# Nanobody mutations against a death-on-curing family toxin

The target is a type II toxin-antitoxin system death-on-curing family toxin from Pontimonas sp.

Target sequence: MTRFLDLEDALRQVKYLGFHVRDLGLLQGCLARPETTLFGEEAYSTLSHKAAALLHSVATSHPLIDGNKRTAWALLVTFLAMNDREVITSADEGLEFVLAVATNTLELDEIAQWLSDRLEVSPLH

Starting nanobody, numbered sequentially: QVQLQESGGGLEQAGDSLRLSCAASGLTDFPIISGWFRQAPGKEREFVAYIFANVSSSYYTNSVKGRFTISRDNAKNTVYLQMNSLKPEDTAVYYCARNVLDLSNEVFERYYYWGQGTQVTVSS

Folding the sequences together gives this model.
């Protein structure tokens, strides 16, 4: 069963990072996107697709005044950790990826594939 | 860089309680998970409990559920393990660990830090 971030979880992380919400409803919408259903089916059926939807939503819809890319990544990392996974990337590769997501250079399936290729089981388990 | 220091270990009798502390110091970072592991003599290190820094969730290995409680004090940058109803099989060196996201880079690197360990001995 996939575990999802709720608004209170996200607000704690935004506060911890020192950023400020610009649009609370938009943030809530970003957090809800991974759970989207269409005609009774999950729109994002794998953990990687759910993670991709979350990252893309926060990075591109700008729910915060600033720090949307950094927050999108922090929320992604936390979401994956809640589901016993971590994403492994170098600093250069990760930066290039997040910039590509934020500028809509990648399709959602491409975002999910990039994540899927780099997911590992969390070492704390 | 983050440094972890465990404290609170000691010699207890079965049925007693003990509280371990894990104080973190060093550079500011974005903590993901803090946890406790233990290693008994002649055995592999095993997971005990972990707690998320920014999500209201904690997890326990089955043998300690209902007896141990993990908690945190963000103001003191400290994680605790409250160990109640101790058993001789809880005898081990207890290590704290912390998984963090490096805030000095805008995106990227996760690091795992380990403490030096604190001995807990439970006699019959």
């Amino acid at each position: 069963m996939t575990r999802f971030l709720d608004l209170e979880d996200a607000l704690r992380q935004v506060k911890y990072l020192g950023f400020h919400v610009r649009d609370l409803g938009l943030l809530q919408g970003c957090l809800a996107r991974p759970e989207t259903t269409l005609f009774g089916e999950e729109a994002y059926s794998t953990l990687s697709h759910k993670a991709a939807a979350l990252l893309h939503s926060v990075a591109t819809s700008h729910p915060l005044i600033d720090g949307n890319k950094r927050t999108a990544w922090a929320l992604l990392v936390t979401f994956l950790a809640m589901n016993d996974r971590e994403v492994i990337t170098s600093a250069d590769e990760g930066l290039e990826f997040v910039l590509a997501v934020a500028t809509n250079t990648l399709e959602l399936d491409e975002i999910a594939q990039w994540l899927s290729d780099r997911l590992e089981v969390s070492p704390l388990h | 860089q983050v440094q972890l220091q465990e404290s609170g270990g000691g010699l207890e009798q079965a049925g007693d309680s003990l509280r371990l502390s894990c104080a973190a110091s060093g550079l500011t970072d974005f903590p993901i998970i803090s946890g406790w592991f233990r290693q008994a003599p002649g055995k592999e290190r095993e997971f005990v409990a972990y707690i998320f820094a920014n999500v209201s969730s904690s997890y326990y290995t089955n043998s300690v559920k209902g007896r141990f409680t993990i908690s945190r004090d963000n103001a003191k940058n400290t994680v605790y393990l409250q160990m109640n109803s101790l058993k001789p099989e809880d005898t081990a060196v207890y290590y704290c660990a912390r998984n963090v996201l490096d805030l000095s880079n805008e995106v990227f690197e996760r690091y795992y830090y380990w403490g030096q360990g604190t001995q807990v001995t439970v006699s019959s």

All structures and outcomes here are model predictions, not experimental results.

## F30N and V55F

Binder Phe30, in CDR1, packs against target Gln13, Tyr16, Leu17 and Ala74, and Val55, in CDR2, against target Asp9 and Met82. For F30N with V55F, predicted binding is far lower, so the parent sequence stays. The variant has no reliable pose. Lost nonpolar surface at 30 or crowding at 55 could be responsible.

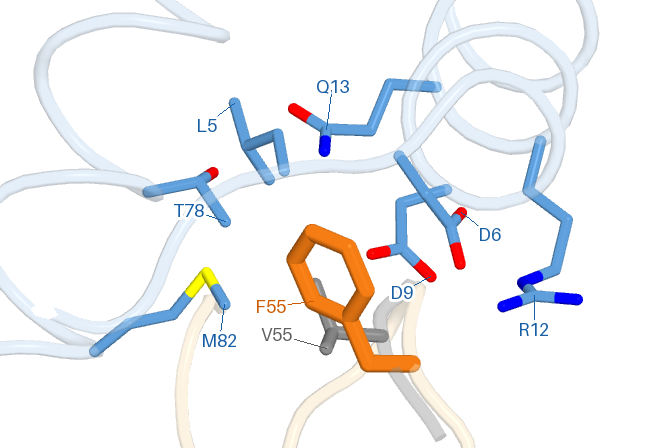
V55F (old side chain gray, new orange), overlaid on the parent's pose near target Asp9, Thr78 and Met82 (blue). Dashes in these pictures mark polar contacts in a single prediction; the text counts only contacts that most of the models share.

## S57F

Binder Ser57, in CDR2, has no consistent target contact. Carrying S57F, the nanobody is expected to bind about as well as the parent sequence, which stays. Phe57 lies against target Arg3, but binder Tyr59 loses its hydrogen bond and packing there, suggesting an even trade.

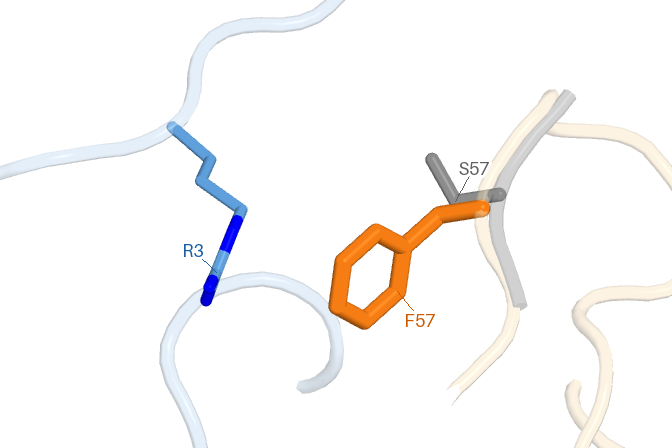
S57F with target Arg3.

## I33K and F108H

Binder Ile33 (CDR1) touches target Leu124, and Phe108 (CDR3) touches target Leu95. This variant's predicted affinity is similar to the parent's, and neither mutation is kept. Lys33 retains the contact and hydrogen-bonds to target Ser122, while His108 only grazes target Trp73. Both positions may be tolerant, or a gain may offset a loss.

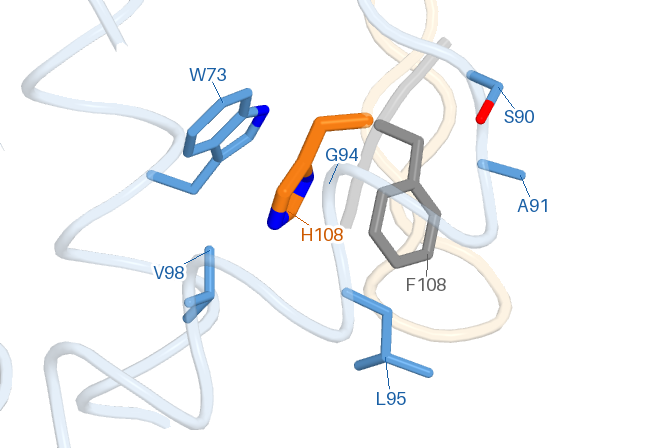
F108H with target Trp73, Leu95 and Val98.

## N54F and S57F

Binder Asn54, in CDR2, touches target Gln13 and makes a backbone hydrogen bond to target Arg12; Ser57 has no steady partner. For this pair, modelled binding is higher, and the variant becomes the parent sequence.

Phe54 keeps the hydrogen bond and packs against target Arg12, Gln13 and Tyr16, while Phe57 again replaces Tyr59 on target Arg3. Since S57F alone changes little, the gain probably comes from Phe54, whose flat ring can cover these long side chains.

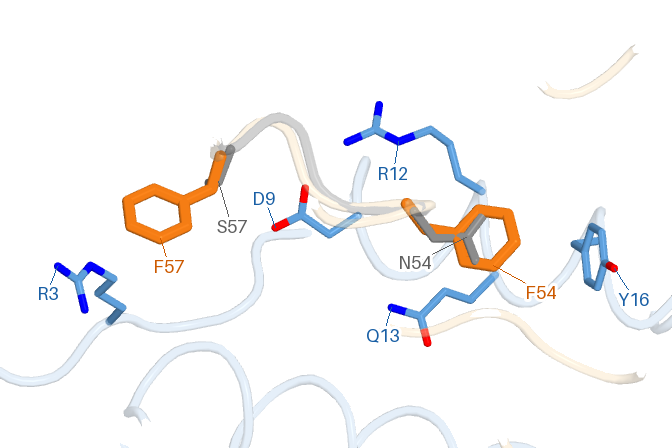
N54F and S57F with target Arg3, Arg12, Gln13 and Tyr16.

## Y50W

Binder Tyr50, in CDR2, only brushes target Asp84 and Leu124. With Y50W, the nanobody is predicted to be no different a binder, so the parent stays. Trp50 packs on target Leu124, and binder Tyr59 hydrogen-bonds to the backbone of target Met82. Extra contact near the target's possibly flexible tail seems worth little.

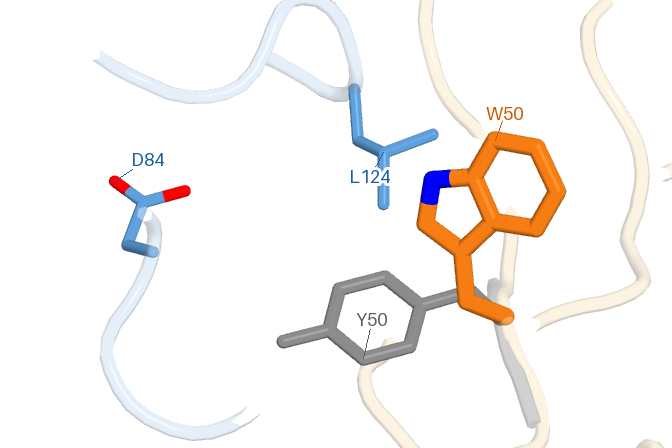
Y50W with target Asp84 and Leu124.

## R110Q

Binder Arg110, in CDR3, packs against target Val77 and Glu86; its initial salt bridge to Glu86 is absent in the current parent. The variant's computed affinity is higher, and R110Q is carried forward. Gln110 touches the same residues, so contacts do not explain the gain. A neutral amide may be easier to bury beside a valine than a charge is.

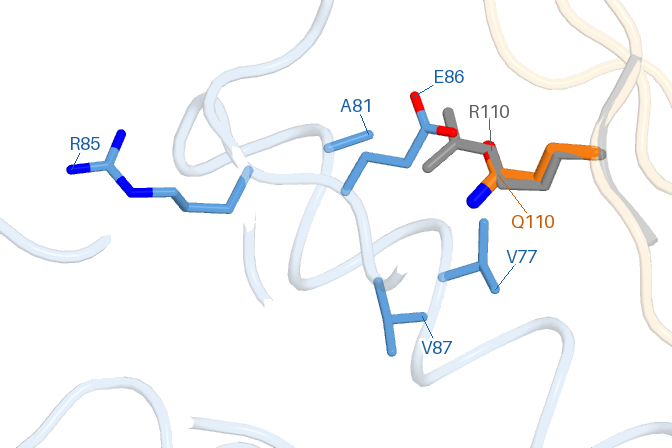
R110Q with target Val77 and Glu86.

## I32L and I33M

In CDR1, binder Ile32 touches target Val77, and Ile33 target Leu124. For these mutations, predicted binding holds steady, and the parent stays. Leu32 shifts to target Thr78, Met33 remains on Leu124, and binder Ser56 gains a hydrogen bond to target Arg12. These similar nonpolar side chains apparently do equivalent jobs.

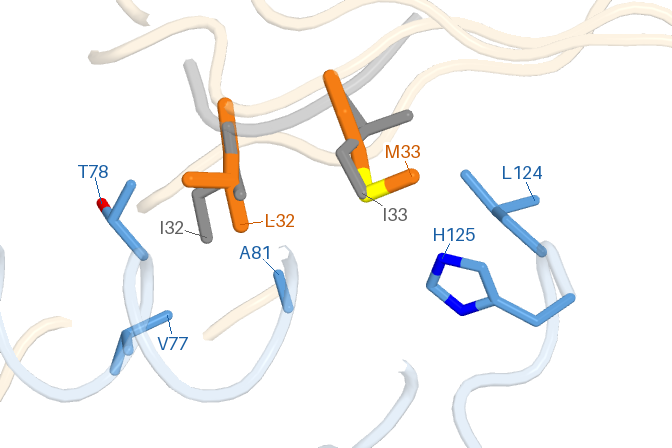
I32L and I33M with target Val77, Thr78 and Leu124.

## I33Y and F52Y

Binder Ile33 rests on target Leu124, and Phe52, in CDR2, on target Ala81 and Met82. Carrying both tyrosines, the nanobody is expected to bind more weakly than the parent, and the variant is dropped.

The old contacts survive. Tyr33 also reaches target Ala81, Tyr52 hydrogen-bonds to that residue's backbone, and binder Tyr50 adds hydrogen bonds to the target's tail. The contacts thus leave the loss unexplained, though crowding or the cost of burying hydroxyls could contribute.

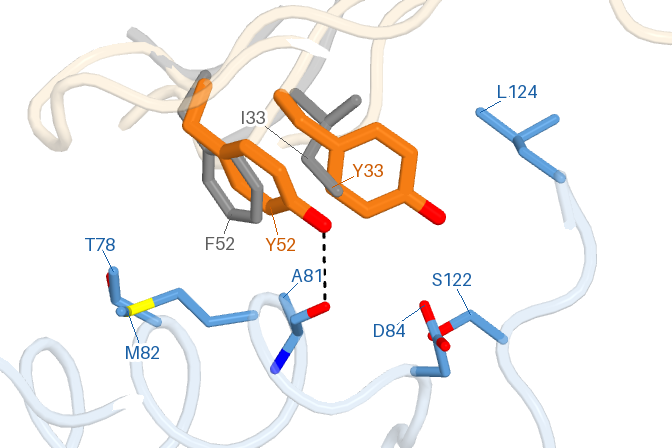
F52Y and I33Y with target Ala81, Met82 and Leu124.

## E106V and Q110K

In CDR3, binder Glu106 touches target Leu95, and Gln110 target Val77 and Glu86. The variant's predicted affinity is lower, so the parent stays.

Val106 packs on target Arg70 and Leu95. Lys110 forms a salt bridge with target Glu86 and a hydrogen bond to the Val87 backbone, but leaves Val77. As with arginine, the charge may not repay the cost of shedding water, although removing an acid near target Arg70 could also matter.

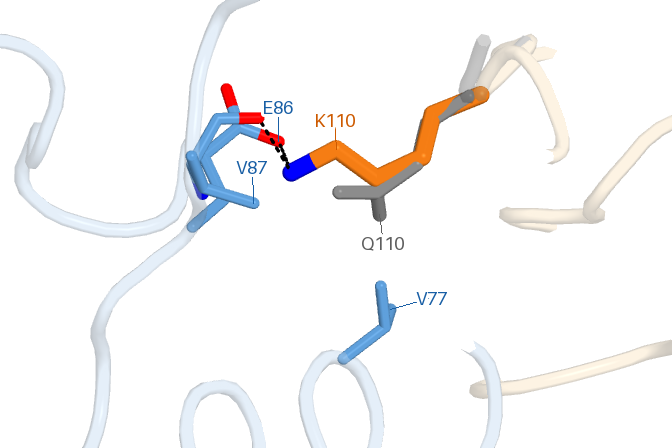
Q110K with target Val77, Glu86 and Val87.

## V55W and L101F

Binder Val55 sits against target Asp9 and Met82, and Leu101, in CDR3, against target Trp73, Ala74 and Val77. For this pair, computed binding is far lower, and the parent stays. No dependable pose emerges. Both mutations add bulk against helical surface, and either might prevent a close fit.

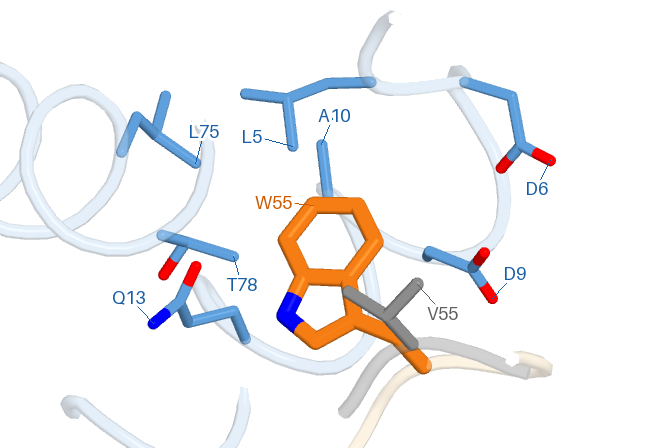
V55W with target Leu5, Asp9, Gln13 and Thr78.

## F30Y and L103V

Binder Phe30 contacts target Gln13, Tyr16, Leu17 and Ala74, while Leu103, in CDR3, grazes target Leu17 and Arg70. With these mutations, the nanobody is predicted to be a weaker binder, and neither is kept.

Tyr30 retains its neighbors and adds a hydrogen bond to target Gln13; Val103 remains marginal. A hydroxyl may suit this partly nonpolar site poorly, but the two effects cannot be separated.

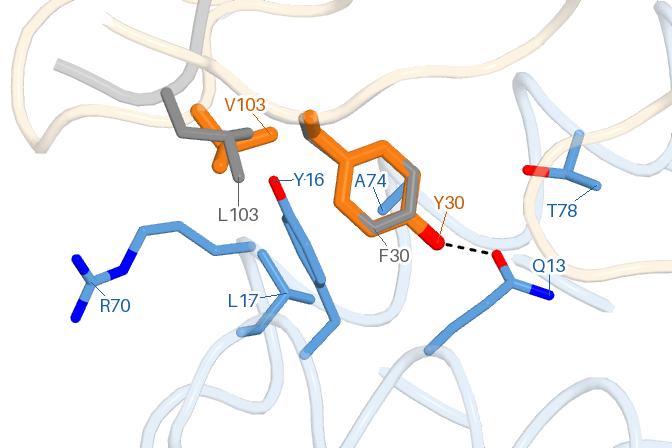
F30Y and L103V with target Gln13, Tyr16, Leu17, Arg70 and Ala74.

## V55W and L103Q

Binder Val55 packs on target Asp9 and Met82, and Leu103 lightly touches target Leu17 and Arg70. The variant's modelled affinity is far below that of the parent, which stays.

Trp55 contacts target Arg3 and Met82, leaving Asp9, and binder Phe54 loses its backbone hydrogen bond to target Arg12. Gln103 makes little contact. Every aromatic tried at 55 accompanies a large drop, suggesting that a ring there displaces CDR2.

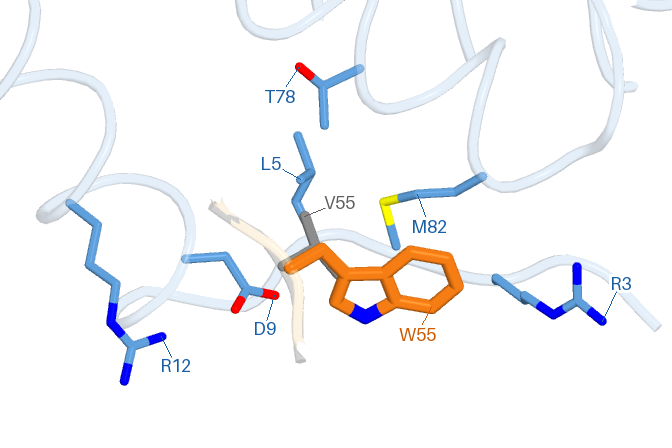
V55W with target Arg3, Asp9, Arg12 and Met82.

## F30M and V55L

Binder Phe30 lies among target Gln13, Tyr16, Leu17 and Ala74, and Val55 against target Asp9 and Met82. For F30M with V55L, predicted binding is lower, so the parent stays. All these contacts persist, and Leu55 adds target Thr78. Methionine may fit less snugly than a rigid ring, or even leucine may be too large at 55.

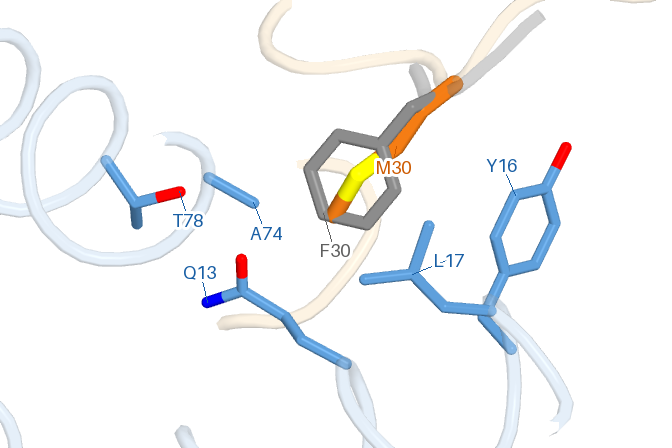
F30M with target Gln13, Tyr16, Leu17 and Ala74.

## N105G and F108G

In CDR3, binder Asn105 grazes target Arg70, and Phe108 packs on target Arg70, Trp73 and Leu95. Carrying both glycines, the nanobody is expected to be a stronger binder, and it becomes the parent sequence.

Gly105 stays peripheral, but Gly108 makes a backbone hydrogen bond to target Trp73, and binder Leu103 makes one to target Arg70. Binder Glu109 moves from target Ala91 to Ser90. Glycine's small size and backbone freedom probably let the loop settle closer, though neither mutation can be credited alone.

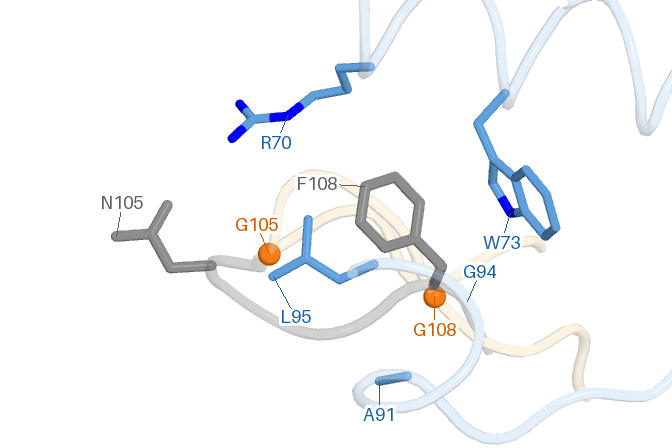
F108G and N105G with target Arg70, Trp73 and Leu95.

## F54T

Binder Phe54 covers target Arg12, Gln13 and Tyr16, with a backbone hydrogen bond to Arg12. The variant's predicted affinity is lower, and the parent stays.

Thr54 keeps these partners and adds a hydrogen bond to target Gln13. Although CDR3 gains contacts, including a salt bridge from Glu106 to target Arg70, binder Asp29 and Leu103 lose backbone hydrogen bonds and Phe30 leaves target Ala74. As with asparagine, a small polar side chain seems a poor substitute for the ring.

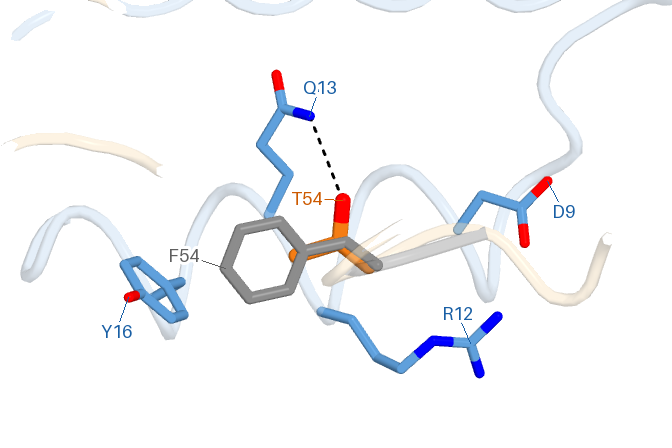
F54T with target Arg12, Gln13 and Tyr16.

## The final design

The best design carries N54F, S57F, N105G, F108G and R110Q. It has a confidently modelled interface and is predicted to bind far better than the starting nanobody.

Final sequence: QVQLQESGGGLEQAGDSLRLSCAASGLTDFPIISGWFRQAPGKEREFVAYIFAFVSFSYYTNSVKGRFTISRDNAKNTVYLQMNSLKPEDTAVYYCARNVLDLSGEVGEQYYYWGQGTQVTVSS

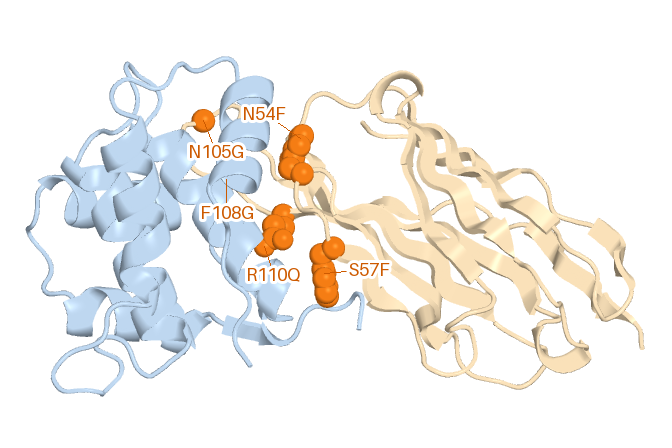
The final complex, with the target pale blue, the binder pale orange and side chains that differ from the start as orange spheres.

## What this target wants from a binder

The predictions favor phenylalanine at binder position 54, covering target Arg12, Gln13 and Tyr16, and a small valine at 55, against target Asp9 and Met82. They also favor retaining binder Phe30 by target Leu17, Phe52 on target Ala81 and Met82, and Leu101 on target Trp73, Ala74 and Val77. The evidence for positions 30, 52, 55 and 101 comes only from paired mutations.

In CDR3, they favor neutral glutamine at 110, beside target Val77 and Glu86, and glycines at 105 and 108 together. In that loop, the binder backbone hydrogen-bonds to target Arg70 and Trp73, and binder Val107 packs against target Trp73, Gly94, Leu95 and Val98. Binder positions 32, 33, 50 and 57 appear more forgiving.

The predictions disfavor bulk at 55, a small polar residue at 54, positive charge at 110 and, less certainly, added hydroxyls at 30 and 52. On this surface, close fit appears to count for more than an extra side-chain hydrogen bond or salt bridge.